# Fitting an antibody to an arginine-rich patch

The surface this antibody covers is a cluster of short helical stretches and loops, dense with arginines and broken by a few aromatic side chains. It belongs to an HTH arsR-type domain-containing protein from unclassified Candidatus Saccharibacteria. Every structure and binding outcome described here is a computational prediction, with nothing measured.

Target: MMNVRQVEKIVKGFANRRRIQILMIIENNPGITLYEIAQKAKIRFRNASEHTRKLAEAELIVKKYKAQTVEHRLTDRGRKALKFCRIIE

Starting Fv: VH: QVQLQQSGPELVKPGASVKMSCKASGYTFTDYEIGWVKQRTGQGLEWIGEIVPRYGITYYNEKFKDKATLTADKSSNTAYMQLSSLTSEDSAVYFCAREDPRPGRGMDYWGQGTTVTVSS VL: DIELTQSPASLSASVGETVTITCRASGNADNNIAWYQQKQGKSPQLLVYKASNLADGVPSRFSGSGSGTQYSLKINSLQPEDFGSYYCQHDSEELTSTFGGGTKLEIK

Predicted starting complex, target first:
């Protein structure tokens, strides 16, 4: 049985062109930092920060805290979200 | 209270450089960005660029990327803009302004402006 | 880059009138429009962000609206302190920001 509230949260997490782009950037660059995400997406640092926060809240990425930086990786759910996007393209 | 105090007016000759300051108080300097805006006498506002003081990350309007250099000193809560190779086109008031770390909130607090006059 | 065209460039109105200033974007601005007031000789002050949200301390006679490529700032019941220049700004998450050309509001 589908939990529609949970599915809504997940879908809202990636229903944005920049967040889909960021998922692809992270897919191609596991462990990428926030600064590098902003540079590759060609967006301001603060916008990248907000997008990765929303992606993490939807459990599409995980953040791994290092001494001086934060690394970003896809979850299994994040990989499935990208697969869905490619199917419906 | 949030305040951005800018350095005083500058009278400079063509070809010189000038460096102006924007000292922040009343908030955590590294939690916000600083944008810079040009206004020539009787003219509108032009966005020059912005800096993320925590990391020193800069973004420039293409028009200004070879004219302006943005820096920040976290220890003094001060942002700086240097203008190089000055011409009469650079005579203007230059504002610094704080940008909220939440996107789309605009420039909520502005400095009083620094007037630069380039004359022969 | 998105260009902003403000109209009118200048406007005269009497105290108590209602005026509307428009800002047209060359592409979808996605409600990332802010409005500023600048009184002569002063720094700009934020009035509206995200097209329709009033900034703290801004009188309720100011309102913003619009979507897509068309945005407006409305000032109800003009007061003497409202004269000055008004600017829209597109705060793009791309690497640039753009101001409109401005509207000078003169009180008759």

Numbering runs sequentially along each chain, not by an antibody scheme. Antibody residues are marked VH or VL, and unmarked residues belong to the target. Each variant is built on the best design so far, called the reference, and compared with it.

## The heavy-chain loops and CDR-L3

The first variant combines VH Y59L with VL S92D, E94I and L95K. VH Tyr59 rests against Arg44 and hydrogen-bonds to the Phe45 backbone. VL Ser92 makes a backbone hydrogen bond to Arg44, VL Glu94 forms salt bridges with Arg17 and Arg18, and VL Leu95 lies against Lys42 and Ile43.

It ranks worse. VL Ile94 still touches Arg18 but cannot form salt bridges, and VL Lys95 trades side-chain packing for a backbone bond to Arg44. Losing an acid and adding a base probably suits this positive surface poorly, though no mutation is isolated.

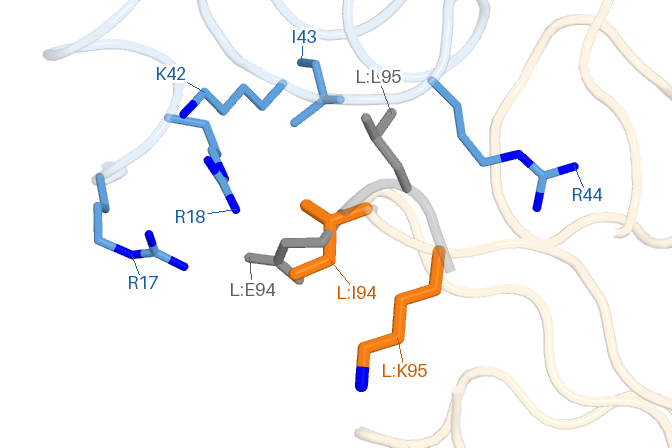
VL E94I and L95K near Arg17, Arg18 and Lys42 to Arg44, with old side chains gray, new ones orange and target residues blue. In every panel, a dashed line is a polar contact in that particular model; the text goes by what most predictions agree on, which may be fewer bonds.

VH Y59P alone replaces the tyrosine that meets Arg44 and Phe45. The ranking hardly moves, so the reference stays. Proline makes no lasting target contact, while VH Pro103 gains one with Arg46. The tyrosine's hydrogen bond appears dispensable.

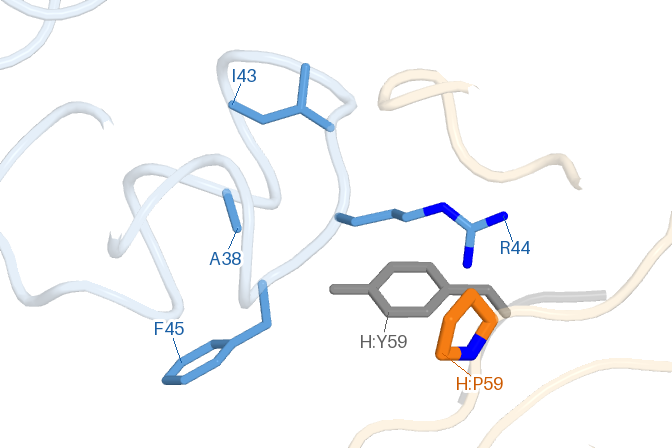
VH Y59P beside Ile43, Arg44 and Phe45.

In CDR-H3, VH P101Y changes a proline that only grazes Arg46. The result is a predicted tie, and it is not kept. Tyrosine also just brushes Arg46, so the ring seems to add little, although VH Pro103 again reaches that arginine.

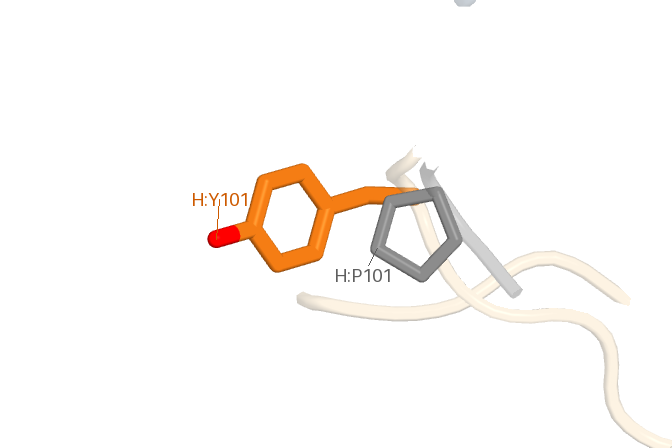
VH P101Y, with no target residue near enough to be drawn.

VH Y59K puts lysine in place of the tyrosine alongside Arg44 and Phe45. This is a predicted loss. Lysine finds no stable contact, but neither does the tolerated proline, so the likelier problem is positive charge near Arg44.

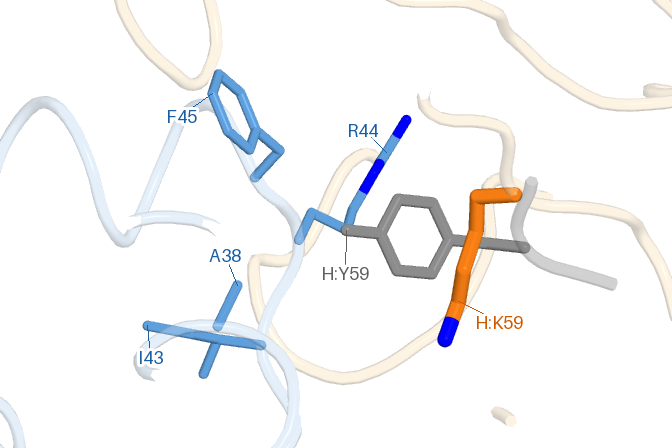
VH Y59K next to Ile43, Arg44 and Phe45.

## Around Arg44 and Arg46

The next variant joins VH P103V to VL D91S, E93I and E94R. VH Pro103 sits against Asn47 and Glu50. VL Asp91 pairs with Arg44 and Arg46, and VL Glu94 with Arg17 and Arg18. VL Glu93 forms a salt bridge with Arg18, touches Ile43 and Asn47, and hydrogen-bonds to His51 and the Arg44 backbone.

It ranks far worse, and the complex can no longer be modelled reliably. Stripping three acids and adding an arginine plausibly ruins the charge match.

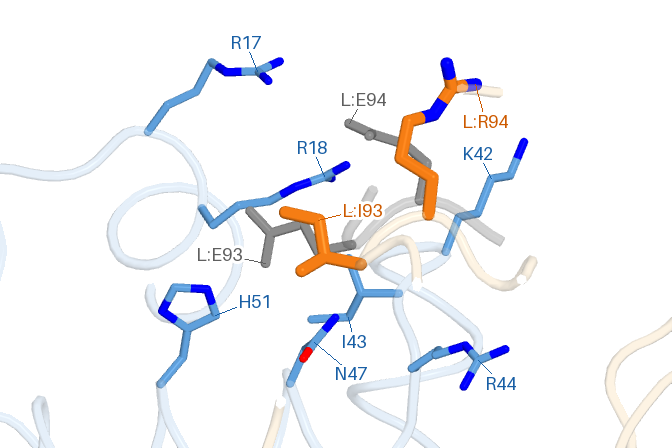
VL E93I and E94R with Arg17, Arg18, Arg44, Asn47 and His51.

VL D91E lengthens the acid that bridges Arg44 and Arg46 by one carbon. A predicted gain follows, making this the new reference. VL Glu91 pairs only with Arg46, while VL Ser97 gains a hydrogen bond to Arg44 and VH Pro103 settles against Arg46. The longer reach may let the neighbouring residues fit the arginines better.

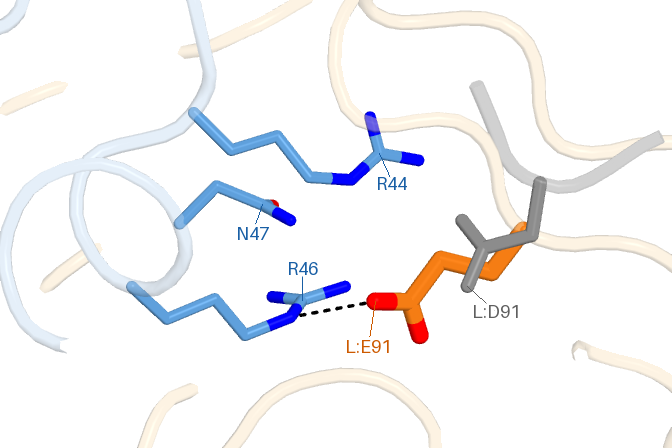
VL D91E among Arg44, Arg46 and Asn47.

VH E50D shortens another acid that pairs with Arg44 and Arg46. It ranks level with the reference and is set aside. Aspartate reaches only Arg44. The contacts of VH Val52 with Phe45 and VL Ser97 with Arg44 lapse, perhaps offset by a new hydrogen bond from VL Glu93 to Asn47.

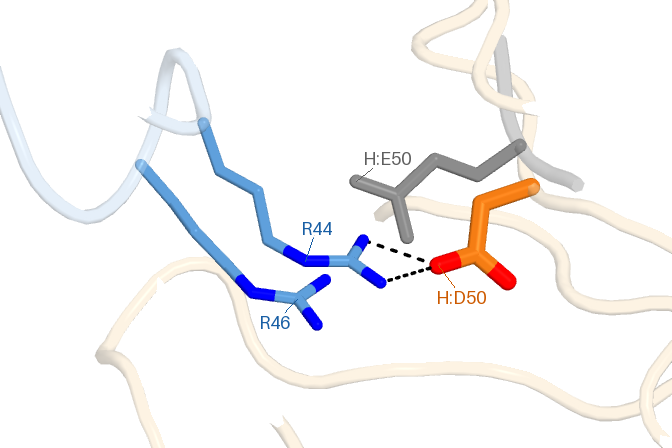
VH E50D facing Arg44 and Arg46.

## The edges of CDR-L3 and CDR-H3

VL L95I swaps a leucine, which in this reference leans on Arg44, for its isomer. There is no clear predicted change, and leucine stays. Isoleucine contacts Lys42 and Ile43 instead, apparently an even exchange.

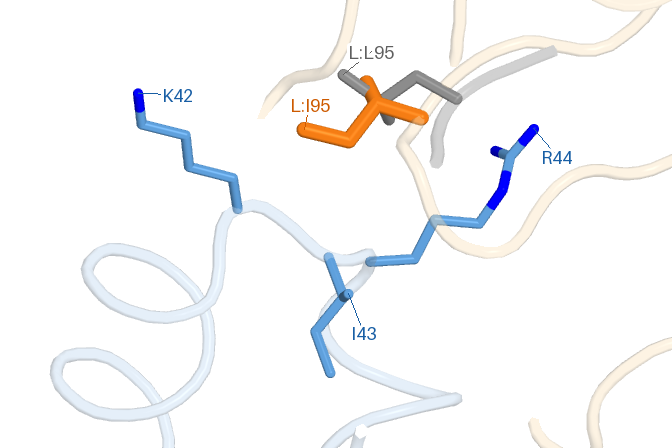
VL L95I against Lys42, Ile43 and Arg44.

VH R102K replaces an arginine at the fringe of Arg46. This too ranks about the same and is not adopted. Lysine keeps both the charge and the marginal contact, which may explain the indifference.

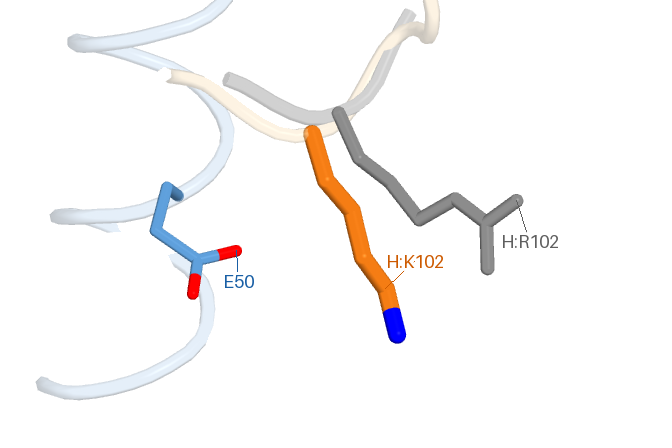
VH R102K near the target's Glu50.

VH P103K comes with VL E91D, S92D and T96G. VH Pro103 now covers Arg46, Asn47 and Glu50, and VL Glu91 pairs with Arg46. VL Ser92 bonds to Arg44 through its backbone, while VL Thr96 only skims that residue.

The combination ranks worse. VL Asp91 bridges Arg44 and Arg46 again, and several VH residues gain contacts with Arg46. However, VH Lys103 loses touch with the target, VH Ile57 leaves Phe45, VL Glu94 releases Arg17, and VL Ser97 drops its bond to Arg44. Giving up the proline and undoing the earlier gain at VL 91 could both contribute.

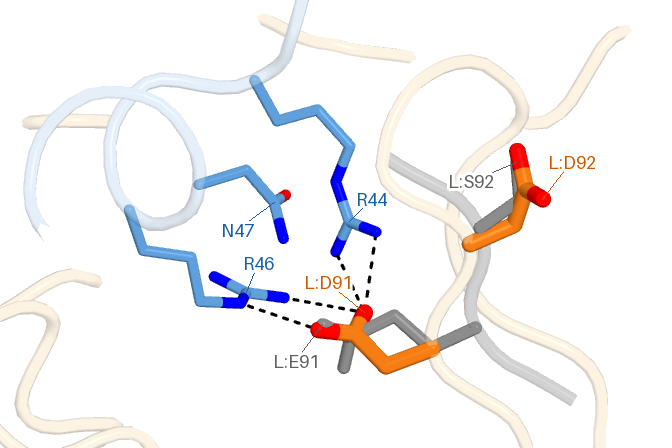
VL E91D and S92D around Arg44, Arg46 and Asn47.

## The acids and the aromatic residues of CDR-H2

VH E33L and Y55F are tried with VL E91R and L95M. VH Glu33 and VL Glu91 both form salt bridges with Arg46, VH Tyr55 rests on Phe45, and VL Leu95 on Arg44.

The predicted loss is large, with no trustworthy placement of the antibody. The likeliest cause is that Arg46 loses acidic partners and is offered another arginine, though the other mutations cannot be cleared.

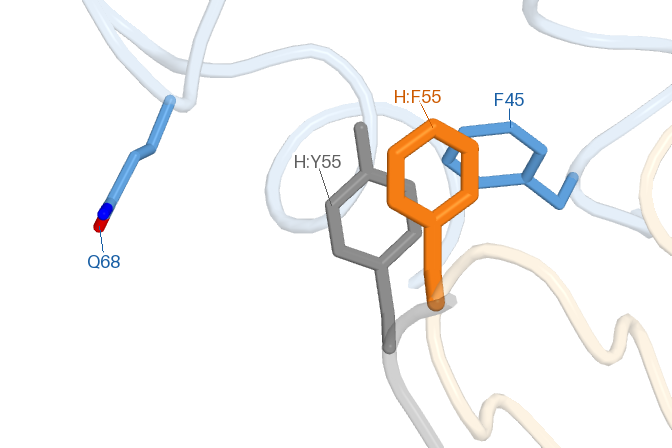
VH Y55F near Phe45 and Gln68.

Another variant carries VH E50Q and Y59F with VL E91T and E93D. VH Glu50 and VL Glu91 pair with Arg46, the former also with Arg44. VH Tyr59 lies over Arg44 and Phe45, and VL Glu93 links Arg18, Arg44 and His51.

It ranks far below the reference, and its binding geometry is uncertain. These substitutions look mild, but they neutralize two acids and shorten a third, which probably leaves the arginines poorly matched.

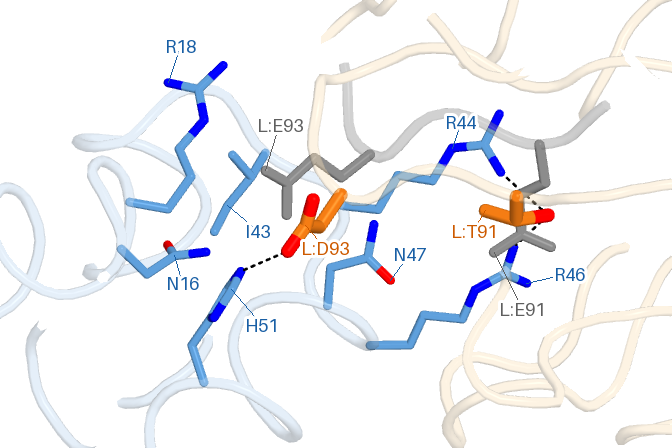
VL E93D and E91T with Arg18, Arg44, Arg46 and His51.

VH Y55H, R102Y and P103Y accompany VL E91D. The old residues contact Phe45 (VH Tyr55), graze Arg46 (VH Arg102), cover Arg46, Asn47 and Glu50 (VH Pro103), and pair with Arg46 (VL Glu91).

This is a large predicted loss. VH His55 still meets Phe45, but VH Tyr102 and Tyr103 lie against Ser49 and Arg53, respectively. VL Glu93 stops packing against Arg18, and VL Ser97 loses its bond to Arg44. The bulky rings may push CDR-H3 out of its former seat.

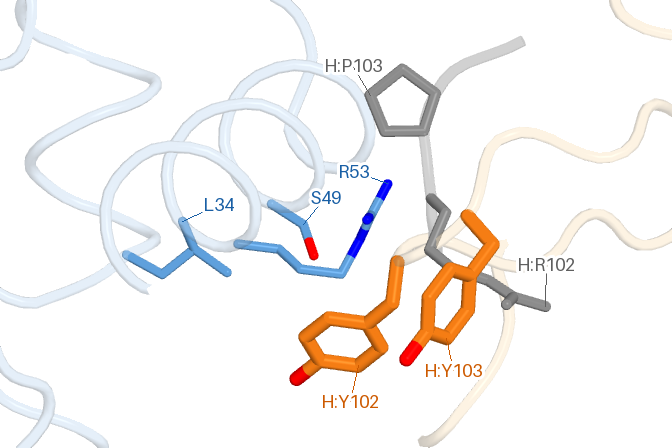
VH P103Y and R102Y near Leu34, Ser49 and Arg53, with the old binder overlaid on the new pose.

## Along the Lys42–Arg44 loop

VH P53T and R102K are combined with VL L95I and T96S. VH Pro53 has no consistent target contact, and VH Arg102 just skirts Arg46. VL Leu95 lies against Arg44, which VL Thr96 scarcely reaches.

The variant ranks better, and all four mutations enter the reference. VL Ile95 touches Ile43 as well as Arg44, VL Ser96 makes a backbone hydrogen bond to Arg44, and the VH changes add no contacts. A closer CDR-L3 fit is plausible, but VL L95I and VH R102K were each neutral alone, and the credit cannot be assigned.

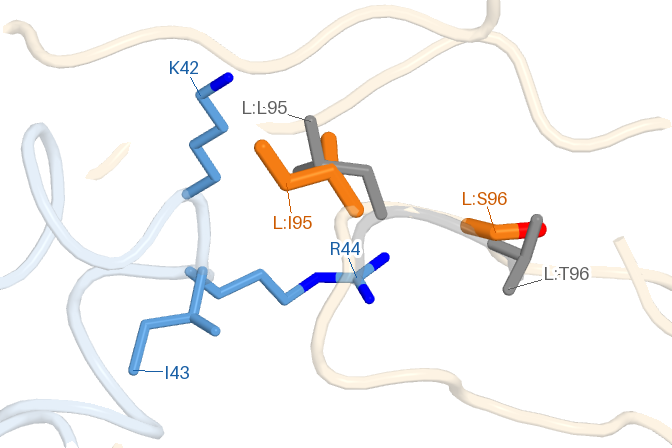
VL L95I and T96S along Lys42, Ile43 and Arg44.

VH Y59W and K102R come with VL S92G and S96N. VH Tyr59 contacts Arg44 and Phe45, VH Lys102 brushes Arg46, and both VL serines bond to Arg44 through their backbones.

The outcome is a predicted loss. The backbone bonds survive, but tryptophan leaves Phe45 to lie against Ala38, Gln39 and Arg44, and VL Ile95 loses Ile43. The larger ring may fit awkwardly, although the other changes could matter too.

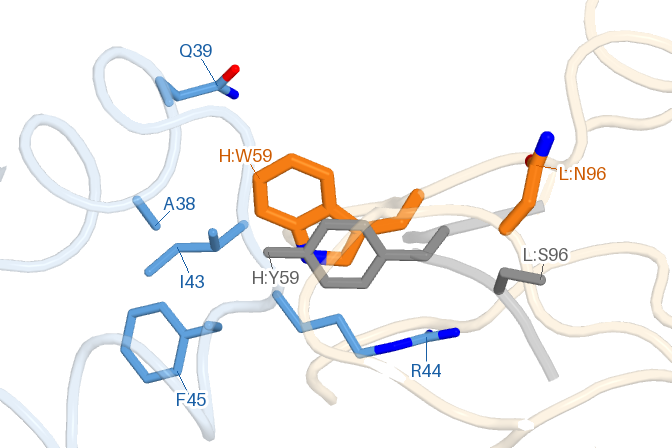
VH Y59W and VL S96N with Ala38, Gln39, Arg44 and Phe45.

VH Y59M alone replaces the tyrosine that covers Arg44 and Phe45 and bonds to the Phe45 backbone. It ranks better and becomes the reference. Methionine gives up the hydrogen bond but keeps the packing, and framework residue VH Trp47 now meets Arg44. A flexible, uncharged chain may fit this spot more comfortably than a ring. The gain comes even though VH Lys102 now lies near the like-charged Arg53.

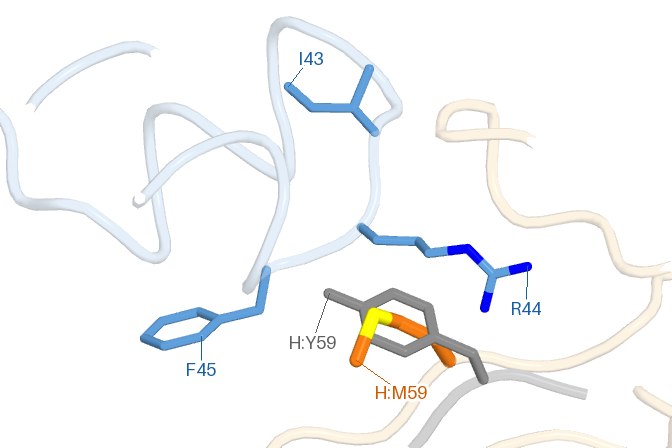
VH Y59M against Ile43, Arg44 and Phe45.

## What this surface wants

The best design carries VH P53T, Y59M and R102K with VL D91E, L95I and T96S. It ranks far better than the start, and its interface is predicted with confidence.

Final Fv: VH: QVQLQQSGPELVKPGASVKMSCKASGYTFTDYEIGWVKQRTGQGLEWIGEIVTRYGITMYNEKFKDKATLTADKSSNTAYMQLSSLTSEDSAVYFCAREDPKPGRGMDYWGQGTTVTVSS VL: DIELTQSPASLSASVGETVTITCRASGNADNNIAWYQQKQGKSPQLLVYKASNLADGVPSRFSGSGSGTQYSLKINSLQPEDFGSYYCQHESEEISSTFGGGTKLEIK

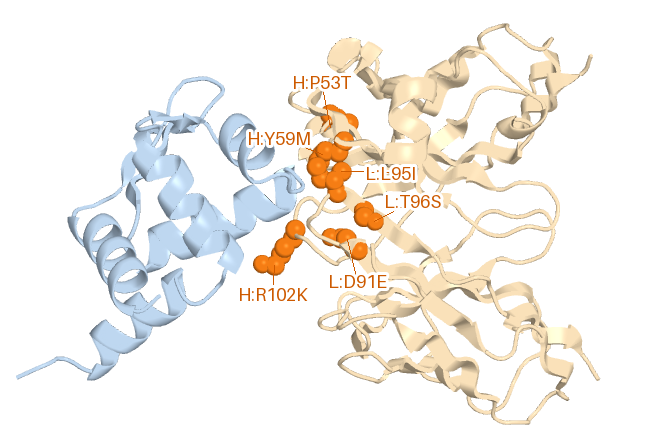
The final complex, with the target pale blue, the binder pale orange and side chains that differ from the start as orange spheres.

The predictions favor acids facing the arginines: VH Glu33, Glu50 and Glu99 with VL Glu91 around Arg46, and VL Glu93 and Glu94 toward Arg18 and Arg17. Glutamate is preferred to aspartate at VL 91, while either serves at VH 50. Arg44 is held by the acid at VH 50 and by hydrogen bonds from CDR-L3, many through the backbone.

Between the charges, the models favor uncharged packing: VH Val52, Tyr55, Ile57 and Met59 around Phe45, leucine or isoleucine at VL 95, and compact VH Pro103 against Arg46, Asn47 and Glu50. They argue against lysine at VH 59 and, on evidence from combined mutations only, against removing or reversing the acids and putting bulky rings at VH 102 and 103.